Side-chain substitutions in a nanobody against a bacterial EthD domain-containing protein

The target, a bacterial EthD domain-containing protein: MARLLVMYRTPEDGTAFDRHYADTHIGLAAKMPGLRSYEISEGAVATPGGPADYRLVAILRFDDMAALKAALSSPEGQAAVEDVGRFATGGVDIYMFDDRPAQA

The starting nanobody: EVQLVESGGGLVQPGGSLRLSCAASGFILGLFQMHWVRQAPGKGLEWIGRIALFDDIKYAPSLKSLVTISRDNSKNTLYLQMNSLRAEDTATYYCVREATIPGGSVFDHWGQGTTVTVSS

Structure prediction before any mutation:
Amino acid sequence: MARLLVMYRTPEDGTAFDRHYADTHIGLAAKMPGLRSYEISEGAVATPGGPADYRLVAILRFDDMAALKAALSSPEGQAAVEDVGRFATGGVDIYMFDDRPAQA
Amino acid sequence: EVQLVESGGGLVQPGGSLRLSCAASGFILGLFQMHWVRQAPGKGLEWIGRIALFDDIKYAPSLKSLVTISRDNSKNTLYLQMNSLRAEDTATYYCVREATIPGGSVFDHWGQGTTVTVSS
């Protein structure tokens, strides 16, 4: 499997962020070809030392890295990526990786 | 709003080197296909090369030994390194974003350009 991890930093207006994400962004991201699952954090993102400087964490799953790359390069993926610039006012950290079960 | 701002142009001598910069704002540069294009005085547009996701870089065959495209995602900035400059490299250089649409792609945003003059 491959994962796309998107960590949205604290925005200038949290209410506006939440509304745009729910009303617009989820729908755009859900259209990406090859998307197998799409999960987002609920409530505050925490660290052991208190709240993290992130508003929302998204985890998207694909069959492999080639499928993830194809999704991001698709018209649907480009529309979703462009939309990030409309609401992610605090910035965003994006990671992509293959994964496997940790146990044999 | 999407903006692209080129800088680093100027007067250089033949055989010299120059690095152009393109500062992007309003989008994450590293997630789009980005192009360098130039226009010599009185001539049409000439494609130099592009960088895509995962640093997938392609160059115009005639320029591949003379130029290097790179980016710094932490600064949201695209670069064009030019070496062994010649008089025919005199041009306005543009940074361009490509957007993928159903059925193809388009160059949807252009910078203002930066002018390079190669002259002794």

The site combines a helical stretch of the target, from Lys69 to Gly85, with the strand residues Val92, Ile94 and Met96. It mixes hydrophobic side chains with polar ones such as Gln78 and Glu82, and all three CDR loops of the binder reach it. Residues are numbered sequentially along each chain, without an antibody numbering scheme. All structures and binding effects here are computed, not measured. Each mutant is made from the best design so far, called the reference, and compared with it.

The first mutant, P102G in CDR3, is predicted to bind more weakly. Binder Pro102 rests against target Pro75, whereas the glycine version cannot be placed reliably on the target. Glycine may make the loop too flexible.

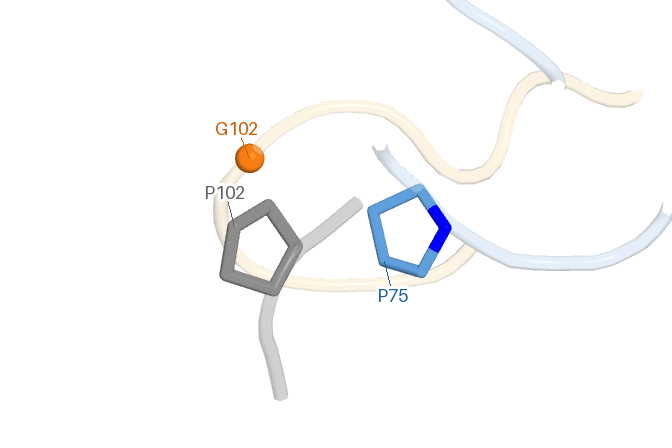
P102G beside target Pro75, with the old side chain in gray, the new residue in orange and the target's residues in blue. Each close-up shows one of several predicted models, with close polar atoms joined by dashes; a bond that most other predictions lack is treated as absent in the text.

Combining F54W with T100D gives a predicted loss. In the reference, Phe54 of CDR2 lies against target Lys69 and Met96, and Thr100 of CDR3 against target Pro75. The mutant has no dependable pose, and either the larger ring or the new charge could be responsible.

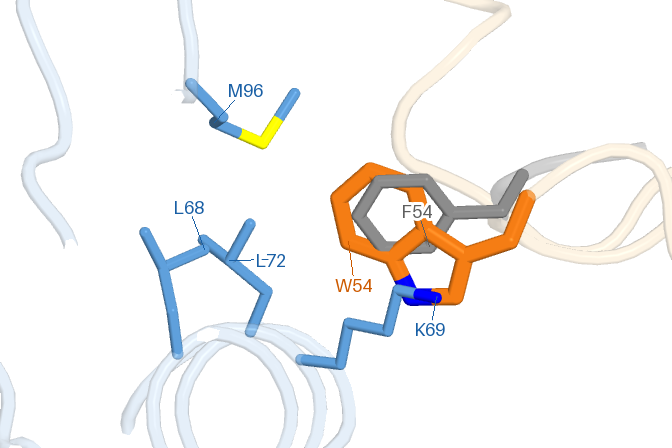
F54W with target Leu68, Lys69, Leu72 and Met96.

With F54N, predicted affinity is lower. The binding geometry becomes uncertain, but a small polar amide is probably a poor replacement for a ring that covers target Met96 and Lys69.

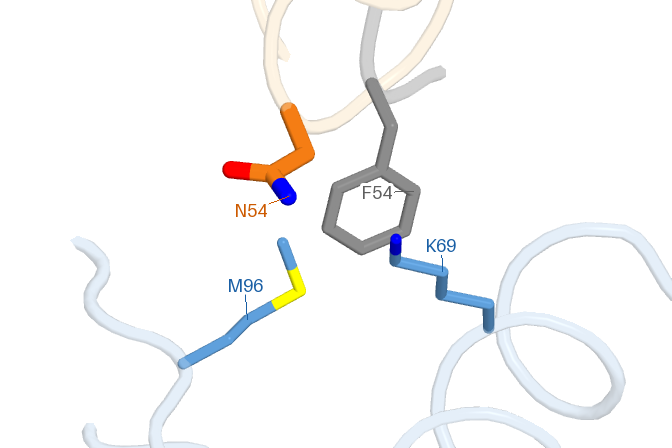
F54N with target Lys69 and Met96.

F54S is expected to hurt, and it too leaves the pose unresolved. Serine and asparagine together suggest that this part of the target needs a sizeable nonpolar partner.

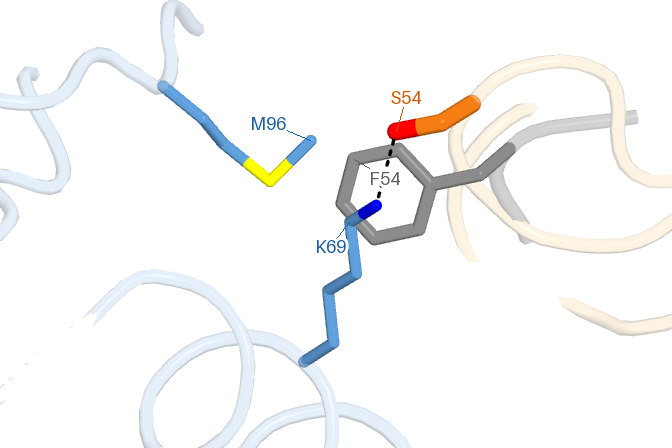
F54S with target Lys69 and Met96.

D108N in CDR3 leaves predicted affinity about the same. Binder Asp108 sits near the like charge of target Glu82, while asparagine makes no lasting contact. Any repulsion thus seems to cost little, and the substitution is not kept.

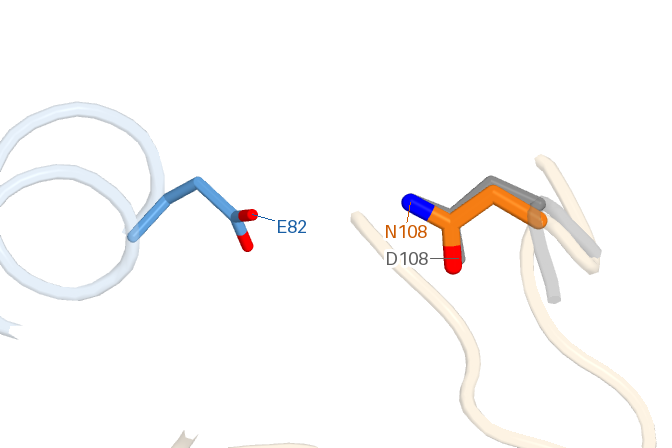
D108N with target Glu82.

L53E in CDR2 is predicted to be harmful. Binder Leu53 lies against target Leu72, and with glutamate no clear pose emerges. A carboxylate would probably give up water there without finding a compensating partner.

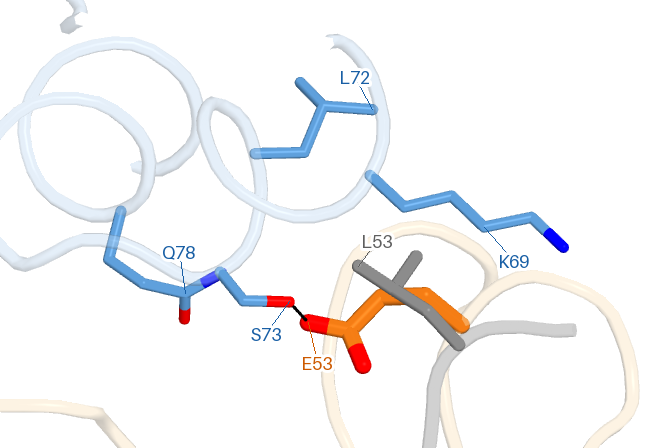
L53E with target Lys69, Leu72, Ser73 and Gln78.

L31M in CDR1 brings a predicted gain. Like leucine, Met31 touches target Val81 and hydrogen-bonds through its backbone to target Gln78, but it also reaches target Leu72. Its longer, flexible side chain appears to fill more of this hydrophobic patch. This mutant becomes the reference.

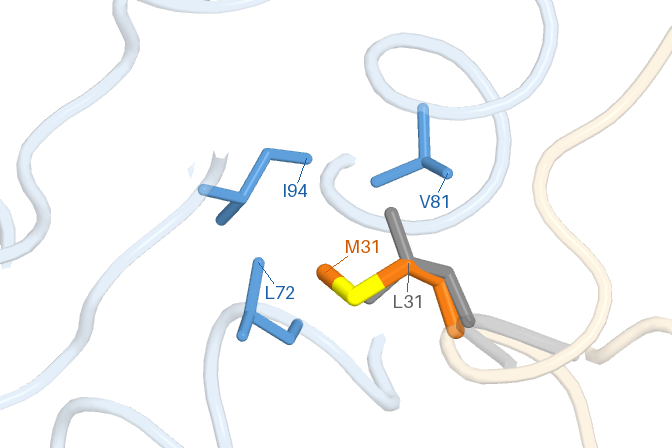
L31M with target Leu72, Val81 and Ile94.

The F32K mutant is predicted to bind more weakly. The CDR1 ring spans target Gln78, Val81 and Glu82, and lysine trades that packing for a salt bridge to Glu82. Binder Phe54 gains target Leu72, while binder Pro102 leaves target Pro75. An exposed ion pair apparently does not repay the loss of a broad contact.

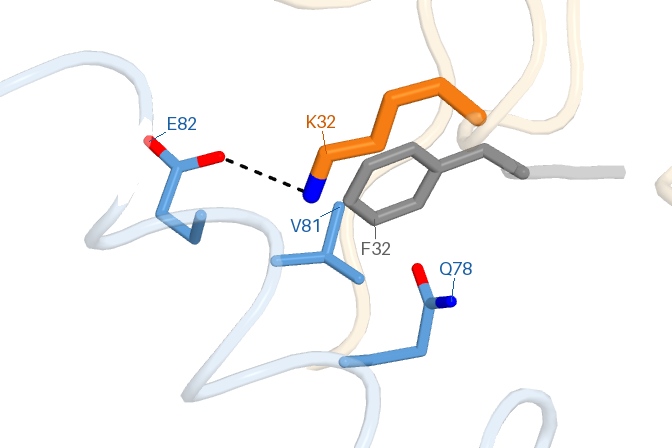
F32K with target Gln78, Val81 and Glu82.

T100H lowers predicted affinity. In this reference, binder Thr100 hydrogen-bonds to the backbone of target Ser73 and nestles against Ser74 and Pro75. Histidine keeps that bond but moves its packing to target Gln78, adding a backbone hydrogen bond there. The compact fit against Pro75 may be worth more than these additions.

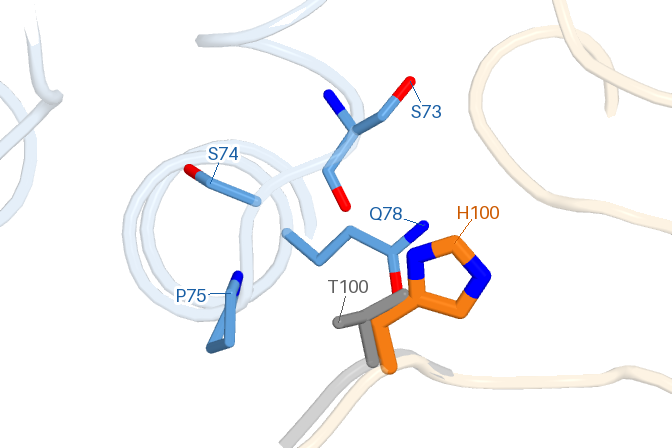
T100H with target Ser73, Ser74, Pro75 and Gln78.

Together, R97L and E98R in CDR3 are expected to hurt. Binder Arg97 forms a salt bridge with target Glu82 and binder Glu98 grazes target Gln78, but neither replacement holds a contact. Binder Thr100 also leaves target Pro75, although binder Pro102 gains target Glu76 and Ala79, and binder Phe107 gains Glu82. The lost bridge is a plausible cause, but it is not tested alone.

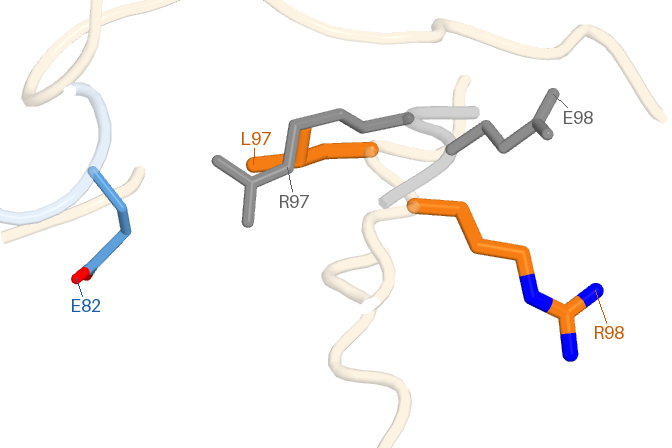
R97L and E98R with target Glu82.

M31L with S105A gives a predicted loss. Restoring leucine removes the contact with target Leu72, and CDR3 position 105 holds no contact in either form. This mirrors the earlier L31M result, so the reversal is the likely cause.

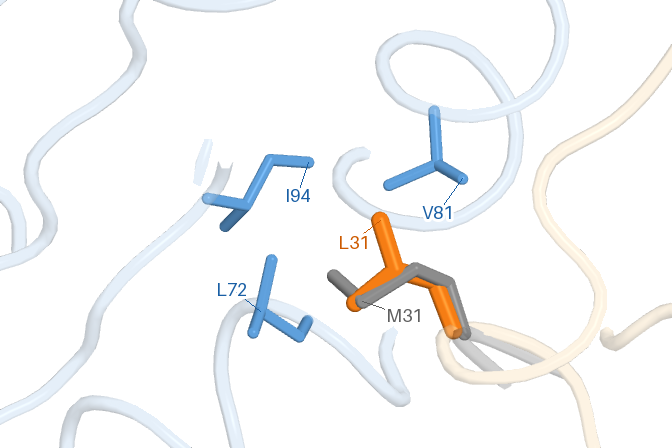
M31L with target Leu72, Val81 and Ile94.

For G26I with F32E, both in CDR1, predicted affinity is far lower. Binder Gly26 only brushes target Gly85, whereas Phe32 covers target Gln78, Val81 and Glu82. The mutant cannot be positioned with confidence. Swapping the ring for a negative charge beside Glu82 is probably costly, though isoleucine may contribute.

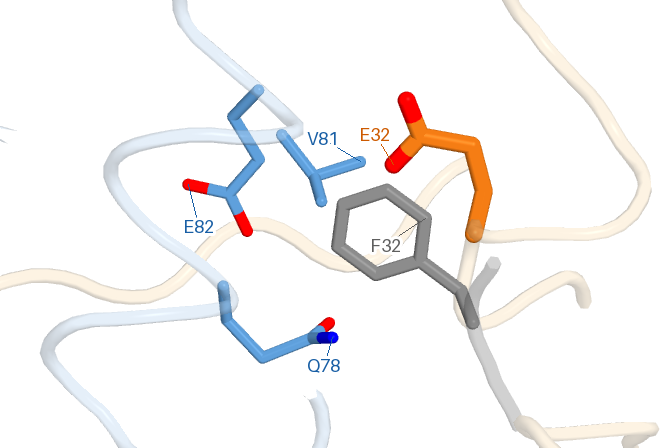
F32E with target Gln78, Val81 and Glu82.

The CDR3 combination A99V, I101G and S105R is predicted to be harmful. Binder Ala99 and Ile101 lightly touch target Gln78 and Pro75, respectively. In the mutant, Gly101 holds no contact and the pose shifts: target Glu82 now meets binder Val99, pairs with Arg105 and hydrogen-bonds to Thr100. Binder Phe54 gains target Leu72, but Met31 loses Leu72, and both Met31 and Phe32 lose target Gln78. The new interactions seem not to offset the disturbance of CDR1.

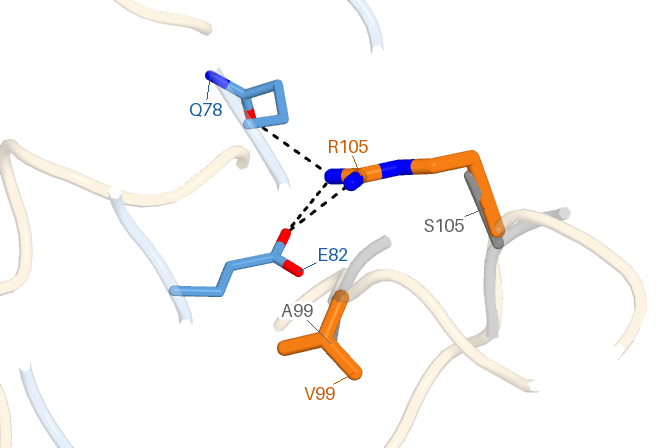
S105R and A99V with target Gln78 and Glu82, the old binder laid onto the new pose.

A mutant carrying I28L, F107S and D108K is predicted to bind more tightly. In CDR1, Ile28 contacts target Val84 and Val92, while leucine here keeps only Val92. In CDR3, neither Ser107 nor Lys108 holds a contact, but the negative charge near target Glu82 is gone. Binder Phe54 gains target Leu72, and binder Pro102 gains target Ala79. Better charge balance or altered loop packing may help, although removing the charge alone did little in D108N. No single substitution can be credited, and all three enter the reference.

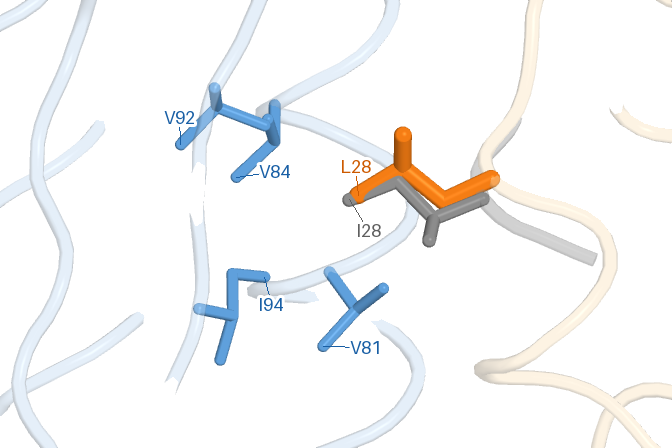
I28L with target Val81, Val84, Val92 and Ile94.

On its own, A99V is predicted to be harmless, with no clear gain. Valine only skims target Gln78, as alanine does, and the reference stays unchanged.

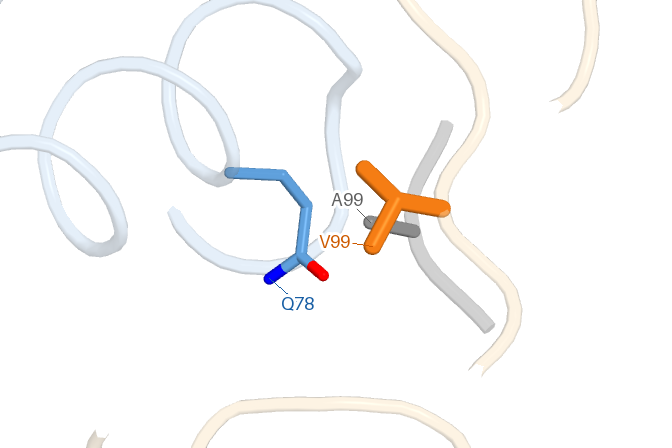
A99V with target Gln78.

F32S causes a large predicted loss. Of the ring's contacts with target Gln78, Val81 and Glu82, serine retains only a faint touch on Gln78, and binder Pro102 comes away from target Pro75. Serine is presumably too small to cover this surface.

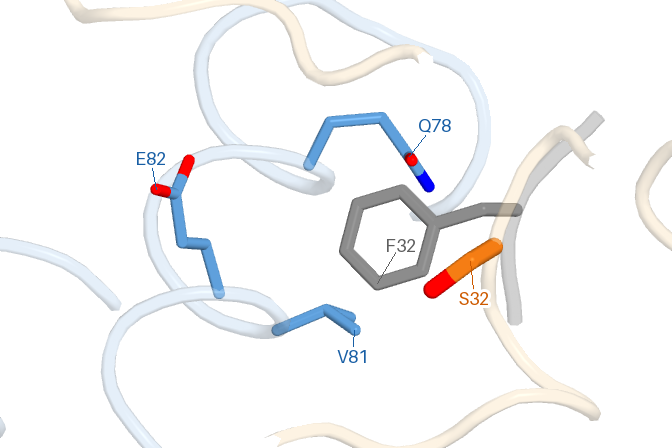
F32S with target Gln78, Val81 and Glu82.

With L28V, L53H and E98L, the binder is predicted to bind far more weakly. Its residue 28 moves from target Val92 to Ile94, and residue 98 still just grazes target Gln78. His53 abandons target Leu72 to lie against Ser73 and hydrogen-bond to Ser73 and Gln78. Lost hydrophobic packing at position 53 would agree with L53E, but the three effects cannot be separated.

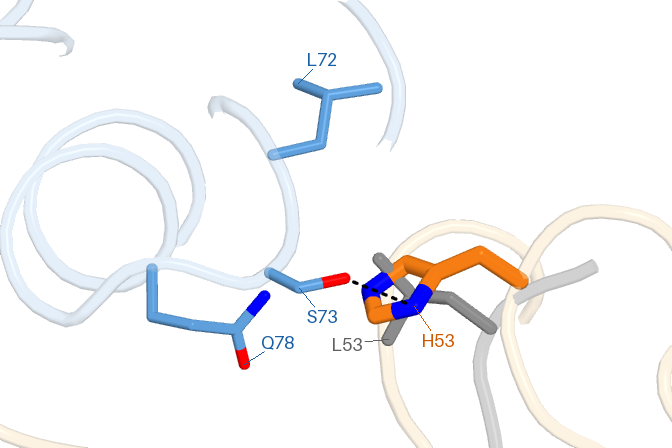
L53H with target Leu72, Ser73 and Gln78.

Pairing A99V with P102K is expected to help. Binder Val99 brushes target Glu82 as well as Gln78, and Lys102 exchanges proline's packing against target Pro75 and Ala79 for light touches on Pro75 and Glu76. These contacts do not readily explain the gain. Since A99V alone changes little, the lysine or the pairing probably matters, perhaps through attraction to Glu76. Both substitutions are kept.

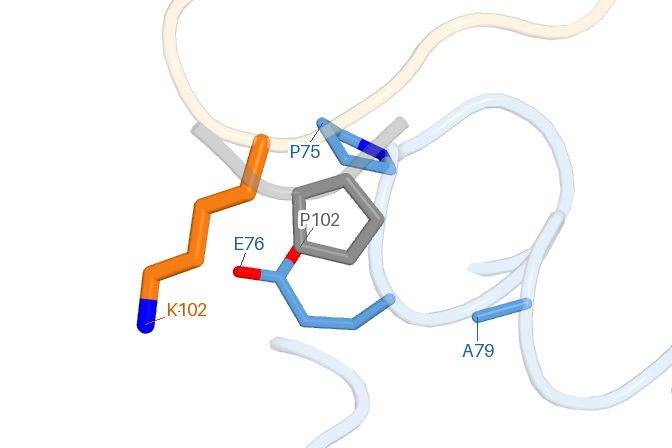
P102K with target Pro75, Glu76 and Ala79.

On this new reference, T100H gives a predicted loss. Histidine gives up threonine's contact with target Pro75 and makes a backbone hydrogen bond to target Gln78, while binder Met31 loses its own bond to that residue. In both backgrounds, the smaller threonine seems to fit better.

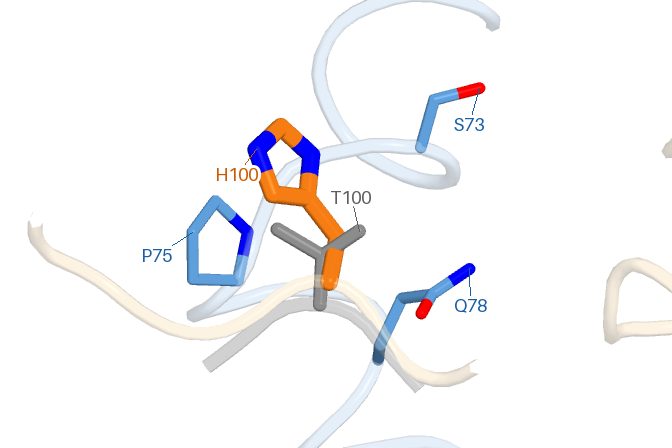
T100H with target Ser73, Pro75 and Gln78.

The best design overall carries I28L, L31M, A99V, P102K, F107S and D108K. It is predicted to bind far more tightly than the start, and its interface is modelled with confidence.

Its sequence: EVQLVESGGGLVQPGGSLRLSCAASGFLLGMFQMHWVRQAPGKGLEWIGRIALFDDIKYAPSLKSLVTISRDNSKNTLYLQMNSLRAEDTATYYCVREVTIKGGSVSKHWGQGTTVTVSS

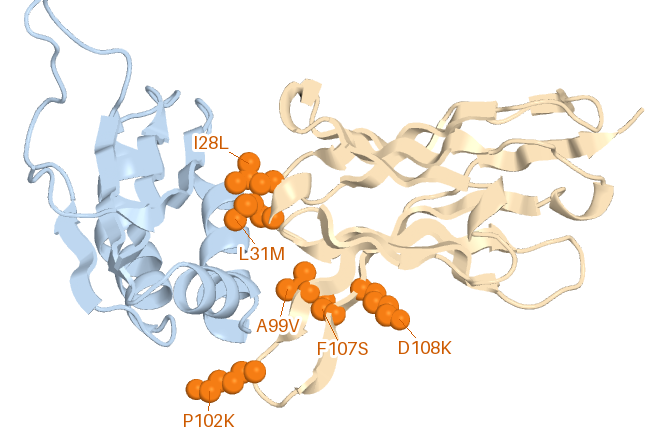
The whole final complex, with the target in pale blue, the binder in pale orange and the side chains that differ from the start as orange spheres.

Against this target, the predictions favor a hydrophobic center built from CDR1 and CDR2. Binder position 31 does better with methionine than leucine, reaching target Leu72 and Val81 while its backbone bonds to Gln78. Phenylalanine is favored at 32, across target Gln78, Val81 and Glu82, and at 54, against target Lys69, Leu72 and Met96. Leucine suits 53, beside target Leu72, and an aliphatic side chain at 28 covers target Val84 and Val92.

In CDR3, the predictions favor keeping Arg97 paired with target Glu82 and a compact Thr100 against target Pro75. Lysines at binder positions 102 and 108 suit the acidic edge of the site, though the evidence comes only from combinations. The changes to avoid are small, polar or charged replacements at 32, 53 and 54, histidine at 100, glycine at 102, and new hydrogen bonds or salt bridges that come at the expense of the central packing.